# Fitting a helical minibinder to a Listeriaceae DUF4352 protein

One aspartate stands apart on this target, a DUF4352 domain-containing protein from Listeriaceae. It is the only residue of the binding site that sits in a helix, among neighbours in strands and loops. The structures and outcomes described here are a model's predictions, and none has been checked by measurement.

Target sequence: MIKKIAIFGLTILTATTLVACGNPDTSTDKTPKTEETAKDKVSTTKTVDNIDMKIANLKLTESGDGKKDILQVEMNIQNNSNTPFAIGGGDFKLKTAKDKTVKVDPQASNFGDEIAAGKTLTGKAYFNLPKGTEKATLVYQPKDKAEAEWEITIPEKE

Starting minibinder, 87 residues: NSESLEDQYYRLYNILQQRIRNLRRMIKLLKEQLQKQKKKGKGGSSKETKKIQQKIKQLEQQLRRVKKQLKQARERYQKAKKQKKSQ

Folding the sequences together gives this model.
């Protein structure tokens, strides 16, 4: 009776290069979770209510007018729950060392989708940063309470 | 999680609306870029022009899919809102 509700994950093109990630979705036993060297903090998976989230990549570029830097944050988000899960780039913010909060650039192509039960989304969010920003904390805060945080080092500009 | 169905659908609706706005803006900017490049008469290869055109096509396909998702989310939100009021 109920028509199939096709709830989709985001299909997107990461610039191919990330295909390199594809090395082994070996899903088999475990990859040894490489112990966290300092650089692996960016890849740390955080779990919120059966949703696994990690930063897959960080990329810094200069804004078109040259006055700010643009941080692209690419997330991998796996929905291990039994229900669809809504998430978008606007659920994230950055805290910088100067006690400032930076919201996603509302004019950029930030991701937003519903992730079907058991599926994974890869999505990109964009933040305008003052030049010279070296560290920040990425915060997942869909409502009033921060639910996950990642300390990040801002990469060199490309 | 304790979020009501109404709240869940409202969040999805807002997320998809924002994505539609962003997709429309990107398509507009790419179309403007394409037009400027053609007017400059760049004898350069048409590879760049075709690349921009292909990106526009991809974004338009995404926009159509997200519009369908938005319509469904709106209907579910309004249904959930109505049921909550009648209780």
């Amino acid at each position: 009776m109920i028509k199939k509700i096709a709830i989709f994950g985001l299909t997107i093109l990461t610039a191919t290069t990330l295909v390199a990630c594809g090395n082994p979705d070996t899903s088999t036993d475990k990859t040894p979770k490489t112990e966290e060297t300092a650089k692996d903090k960016v890849s740390t998976t955080k779990t919120v209510d059966n949703i696994d989230m990690k930063i897959a990549n960080l990329k810094l570029t200069e804004s078109g007018d040259g006055k700010k830097d643009i941080l692209q944050v690419e997330m991998n988000i796996q929905n291990n729950s039994n229900t669809p899960f809504a998430i978008g780039g606007g659920d994230f913010k950055l805290k910088t060392a100067k006690d400032k909060t930076v919201k996603v650039d509302p004019q950029a192509s930030n991701f937003g989708d519903e992730i079907a039960a058991g599926k994974t989304l890869t999505g990109k969010a964009y933040f305008n940063l003052p030049k010279g920003t070296e560290k920040a904390t990425l915060v997942y805060q869909p409502k009033d309470k921060a639910e996950a945080e990642w300390e990040i080092t801002i990469p060199e500009k490309e | 999680n304790s979020e009501s169905l109404e709240d869940q659908y409202y969040r999805l609706y807002n997320i998809l609306q924002q994505r539609i706005r962003n997709l429309r803006r990107m398509i507009k900017l790419l179309k403007e870029q394409l037009q400027k490049q053609k007017k400059k008469g760049k004898g350069g290869s048409s590879k760049e022009t075709k690349k921009i055109q292909q990106k526009i096509k991809q974004l338009e396909q995404q926009l159509r899919r997200v519009k369908k998702q938005l319509k469904q989310a709106r209907e579910r939100y309004q249904k959930a809102k109505k049921q909550k009021k009648s209780q």

That aspartate, D91, began in a salt bridge with the binder's R11. Farther along the binder's first helix, L12 and I15 rested against the target's A86, while Q18, R19, N22 and R25 hydrogen-bonded to target backbone between P106 and G112.

## 1. R76F

R76F, in the binder's second helix, was predicted to be severely damaging. The arginine had only grazed the target's E114, yet with phenylalanine the model could not place the binder reliably. A positive charge near that glutamate may matter, though so faint a contact hardly explains the drop.

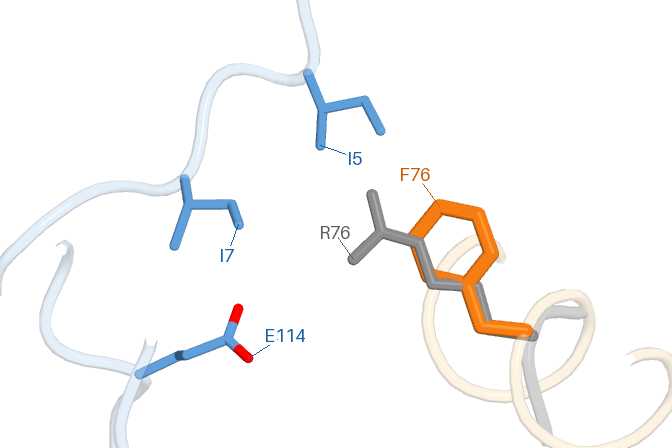
R76F laid onto the earlier pose near the target's I5, I7 and E114, with the old side chain gray, the new one orange and target residues blue. Throughout, dashed lines are the polar contacts of just the one model drawn; the text follows the consensus of the predictions, so the two can differ.

## 2. R19H

With R19H in the first helix, the design ranked far lower. R19 had lain against the target's G112 and hydrogen-bonded to its backbone, and histidine left no dependable binding arrangement. Glycine leaves the backbone accessible, which may suit a long, flexible hydrogen-bond donor.

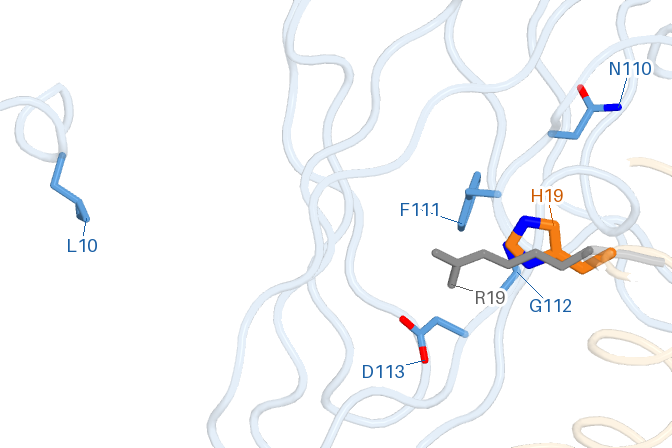
R19H beside the target's N110, F111, G112 and D113.

## 3. R25F

The first-helix swap R25F was predicted to be tolerated, with no real gain. Phenylalanine still leaned on the target's Q107 but could not make arginine's hydrogen bond to its backbone. The binder's R19 also traded its bond to G112 for bonds to S109 and the N110 backbone. The starting design remained the running best.

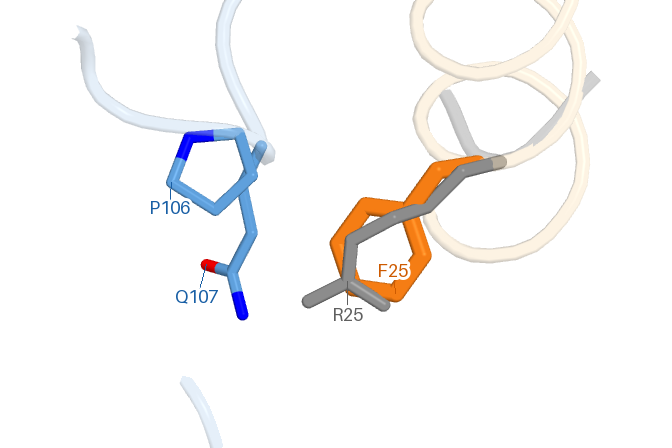
R25F near the target's P106 and Q107, with the old binder laid onto the new pose.

## 4. R19W

R19W came out far behind in the prediction. In place of arginine's hold on the target's G112, the model found no convincing fit. Tryptophan can donate a hydrogen bond, but its rigid, uncharged rings are probably a poor substitute along this stretch of backbone.

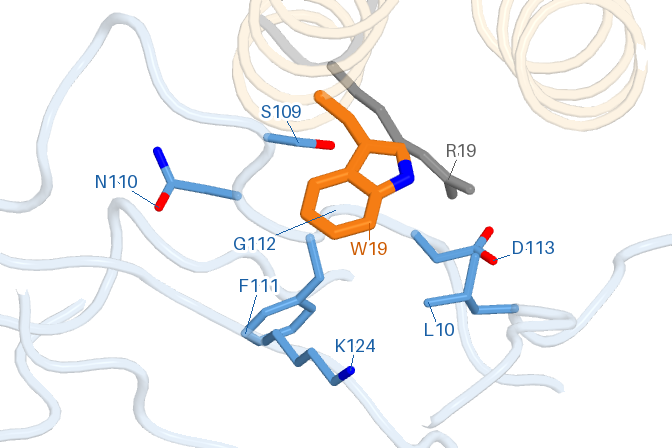
R19W laid onto the earlier pose, near the target's S109 through D113.

## 5. Q69K

Q69K, in the second helix, was expected to enhance affinity. Glutamine had only brushed the target's D113, whereas lysine formed a salt bridge with it, the likely source of the gain. The binder's N22 also picked up a hydrogen bond to the P106 backbone. This variant became the running best.

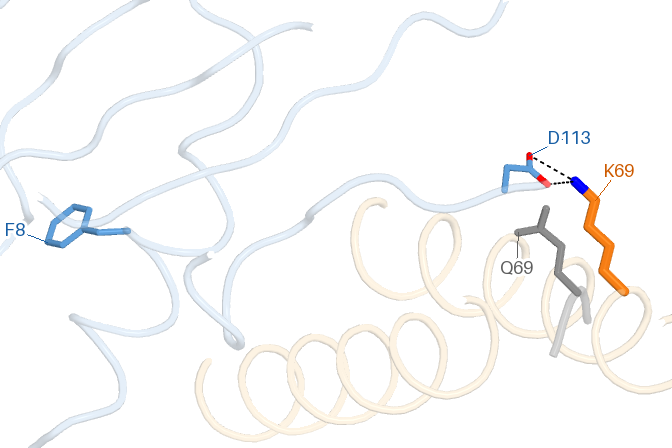
Q69K with the target's F8 and D113.

## 6. R19H

R19H, this time alongside K69, made the design much less likely to bind, by the model. Histidine kept a hydrogen bond to the target's G112 backbone but lost arginine's close fit against that residue. The binder moved, and its M26 came off S109. The hydrogen bond alone seemed insufficient, so arginine's reach or charge may also count.

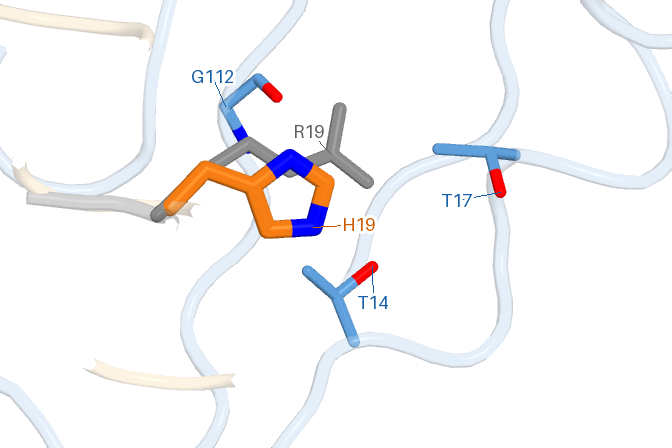
R19H near the target's T14, T17 and G112, with the old binder laid onto the new pose.

## 7. R25D

R25D left the ranking essentially unchanged and was not kept. Arginine had rested on the target's Q107, while the short, acidic aspartate found no lasting partner. The binder repositioned, and its Q8 gained a hydrogen bond to the A86 backbone. Position 25 apparently did not need a positive charge.

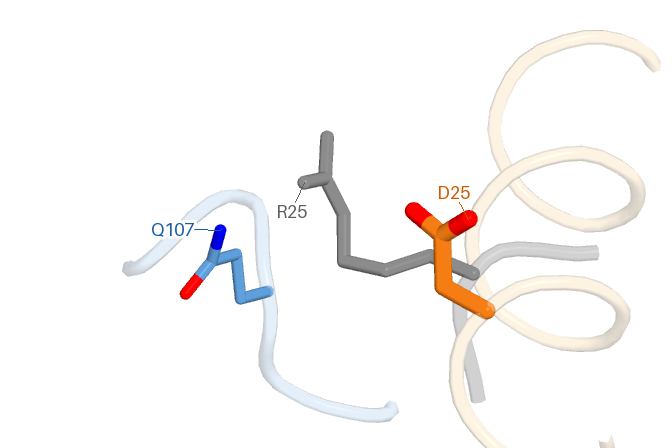
R25D opposite the target's Q107.

## 8. Q8H

The first-helix swap Q8H came out ahead in the prediction. Glutamine had skimmed the target's P84, F85 and A86. Histidine settled against these and E114, and hydrogen-bonded to the glutamate. A flat ring with polar nitrogens plausibly suits a nonpolar patch edged by an acid.

The gain came despite losses elsewhere: the binder's N22 bond to P106, its M26 contact with S109 and a salt bridge from R76 to E114. H8 joined K69 in the running best.

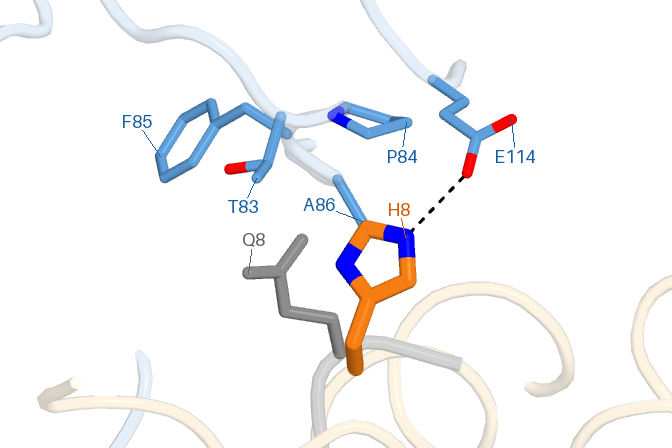
Q8H among the target's P84, F85, A86 and E114.

## 9. K42G

K42G made no appreciable difference to the prediction and was set aside. Neither lysine nor glycine engaged the target from this binder loop, although M26 regained its contact with the target's S109.

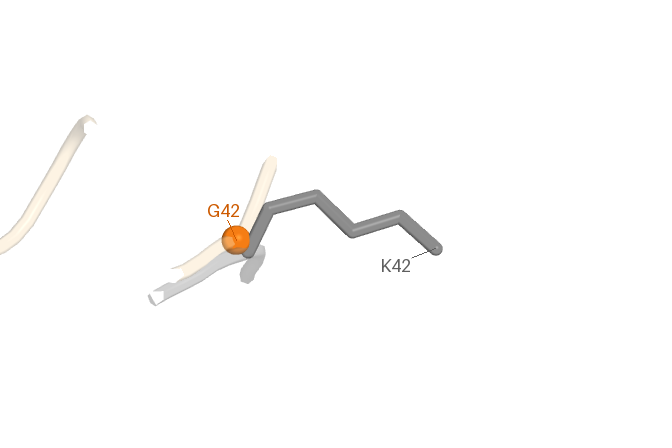
K42G with the old binder laid onto the new pose and no target residue close enough to draw.

## 10. L16I

The design ranked lower with L16I. Leucine, in the first helix, had lightly touched the target's G112. Isoleucine lost that touch, and the binder shifted. Isoleucine branches closer to the backbone and is less at home in helices, which may have mattered more than the faint contact.

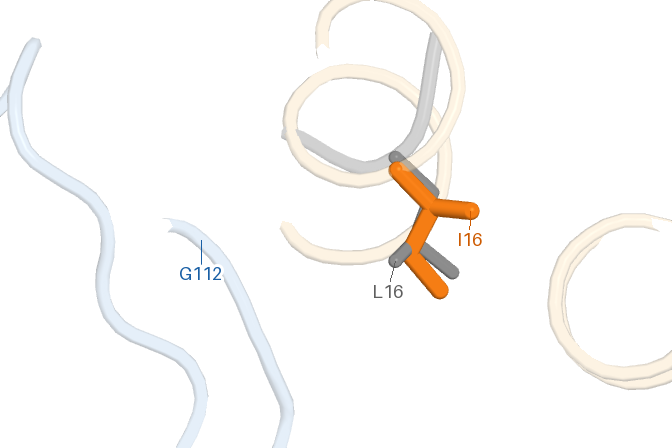
L16I near the target's G112.

## 11. R11Q

R11Q was expected to reduce affinity. Arginine had formed both the salt bridge with the target's D91 and a hydrogen bond to the A86 backbone. The shorter, neutral glutamine made only glancing contact with A86, D91 and P142. The binder moved and M26 met S109, which apparently did not make up for the lost anchor.

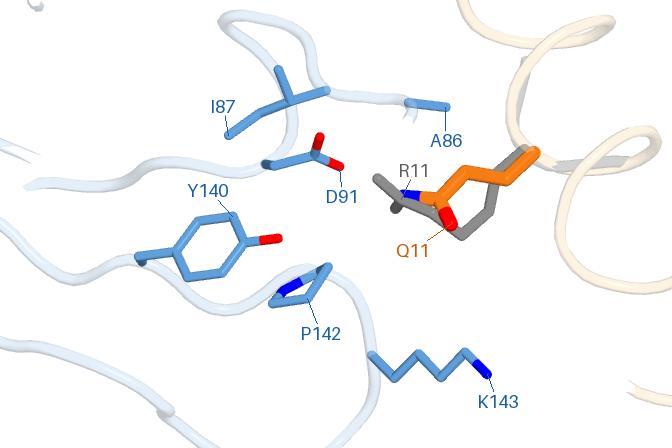
R11Q with the target's A86, D91, Y140 and P142.

## 12. R25A

R25A was predicted to be advantageous, and it entered the running best. Alanine stayed against the target's Q107 without arginine's backbone hydrogen bond. As the binder resettled, its Q18 and N22 also lost their bonds to the P106 and A108 backbones.

These losses do not explain the gain. Since phenylalanine and aspartate had been neutral here, a side chain that is both small and helix-friendly may have let the helix sit more comfortably.

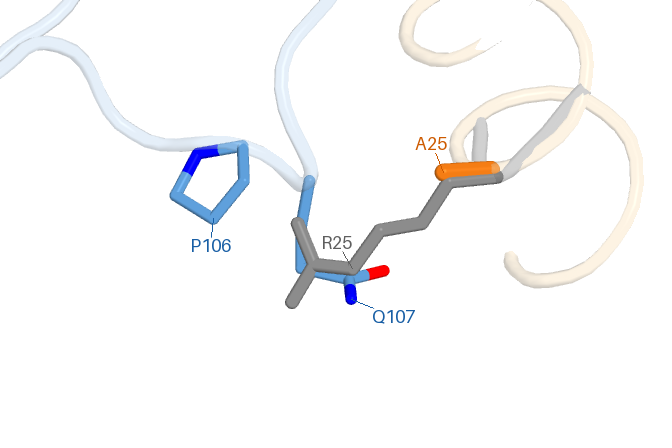
R25A beside the target's P106 and Q107, with the old binder laid onto the new pose.

## 13. L12A

By the model, L12A made binding less likely. Leucine had filled the space against the target's A86 and E114, which alanine could scarcely reach. The binder shifted, pulling H8 from its snug fit with F85 and E114, and A25 from Q107. Its L16 met D113 and its R76 paired with E114, but leucine's bulk seemed to be worth more.

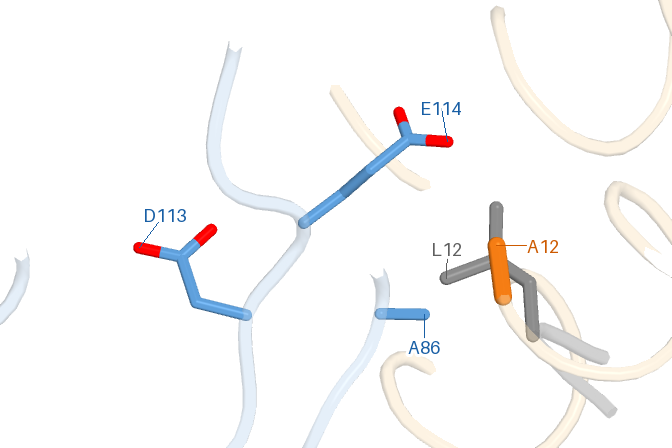
L12A facing the target's A86, D113 and E114.

## 14. M26E

M26E, in the first helix, ranked higher. Methionine had hovered at the edge of the target's Q107, A108 and S109. Glutamate hydrogen-bonded to both the backbone and the side chain of S109, probably because a carboxylate accepts bonds well from an amide NH and a hydroxyl. The binder's N22 and L23 also closed in on P106 and S109, respectively. E26 was carried forward.

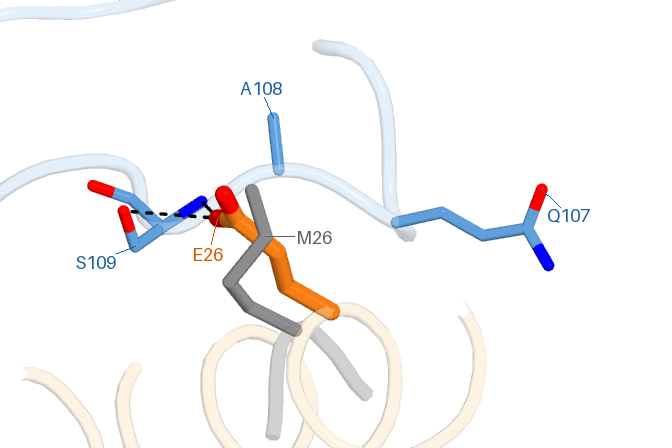
M26E alongside the target's Q107, A108 and S109.

## 15. S2L

S2L was neutral in the prediction, so the running best stood. Neither serine nor leucine held onto the target from the binder's N-terminal loop. N22 eased away from the target's P106 at no evident cost.

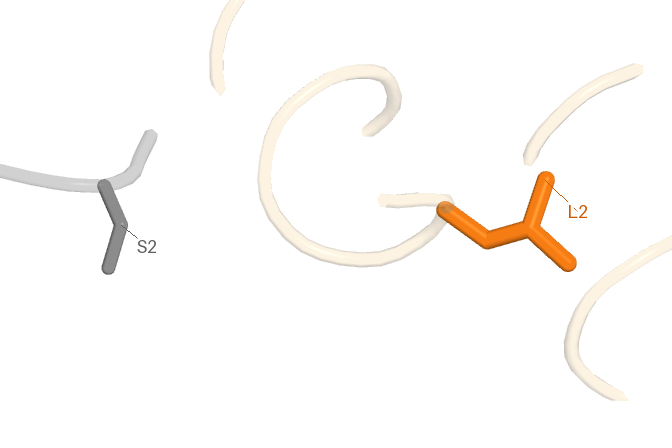
S2L with the old binder laid onto the new pose and no target residue within drawing range.

## 16. R65E

The charge reversal R65E was predicted to be tolerated, without earning a place in the design. This second-helix position had no persistent target partner with either charge, which probably explains its indifference.

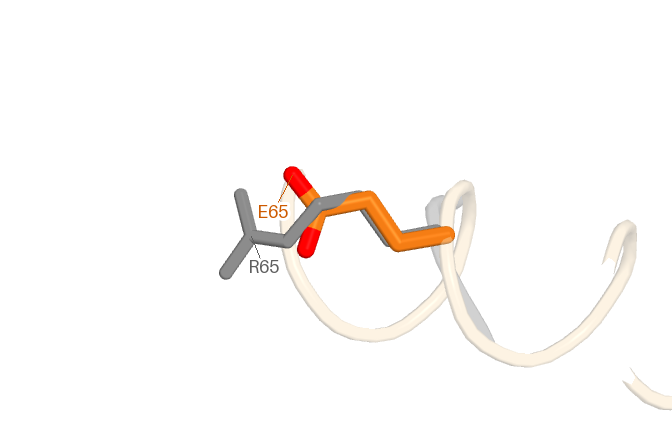
R65E, with no target residue near enough to show.

## 17. Q61G

Q61G ranked level with the running best and was not adopted. Both glutamine and glycine stayed clear of the target. Glycine tends to destabilize helices, but any cost to the second helix did not show in the outcome.

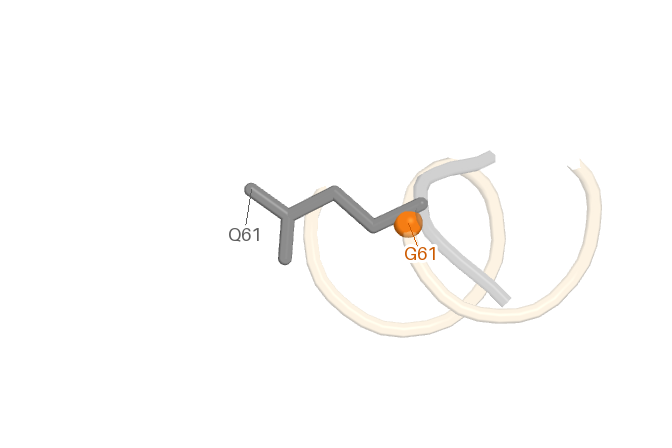
Q61G, too far from the target for any of its residues to be drawn.

## 18. D7A

Predicted binding held steady with D7A, which was also left out. Neither side chain reached the target consistently from this first-helix position. The binder's E26 gained contact with A108, while N22 drew back from P106.

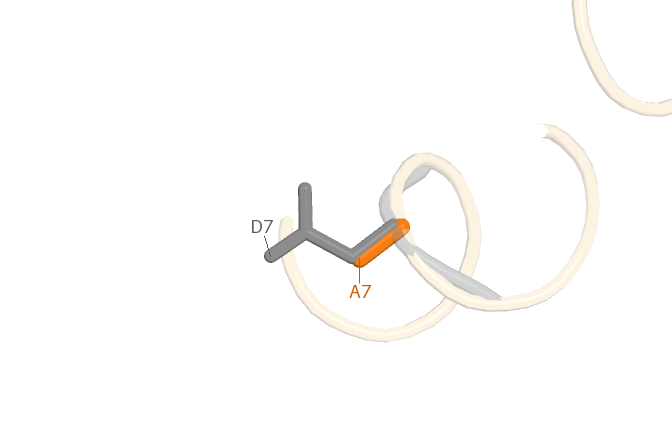
D7A, with no target residue close enough to appear.

## What this target wants

The best design overall was variant 14, carrying Q8H/R25A/M26E/Q69K. It ranked far above the start, with a confidently predicted interface.

Final sequence: NSESLEDHYYRLYNILQQRIRNLRAEIKLLKEQLQKQKKKGKGGSSKETKKIQQKIKQLEQQLRRVKKKLKQARERYQKAKKQKKSQ

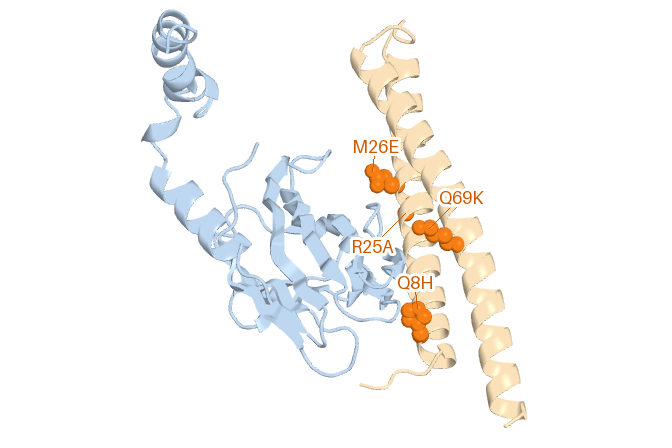
The final complex, with the target pale blue, the binder pale orange and the side chains that differ from the start as orange spheres.

The predictions favored a first helix carrying most of the interface. At one end, they favored histidine at binder position 8 against the target's P84 to A86 and E114, arginine at 11 for D91 and the A86 backbone, and leucine's bulk at 12. In the middle, R19 held the G112 backbone, with leucine preferred to isoleucine at 16. The binder's I15 lay against A86, I87 and G112, though it was never varied.

Toward the other end, the model preferred a small alanine at 25 against Q107 and a hydrogen-bond-accepting glutamate at 26 for S109, supported by the untested N22, L23 and L29. In the second helix, it favored positive charge facing the target's acids: lysine at 69 for D113 and, less clearly explained, arginine at 76 near E114.

The swaps to avoid, by these predictions, were above all rings in place of R19 or R76, followed by a neutral glutamine at 11, a small residue at 12 and isoleucine at 16. Changes at positions 2, 7, 42, 61 and 65, which made no lasting contact with the target, had little predicted effect.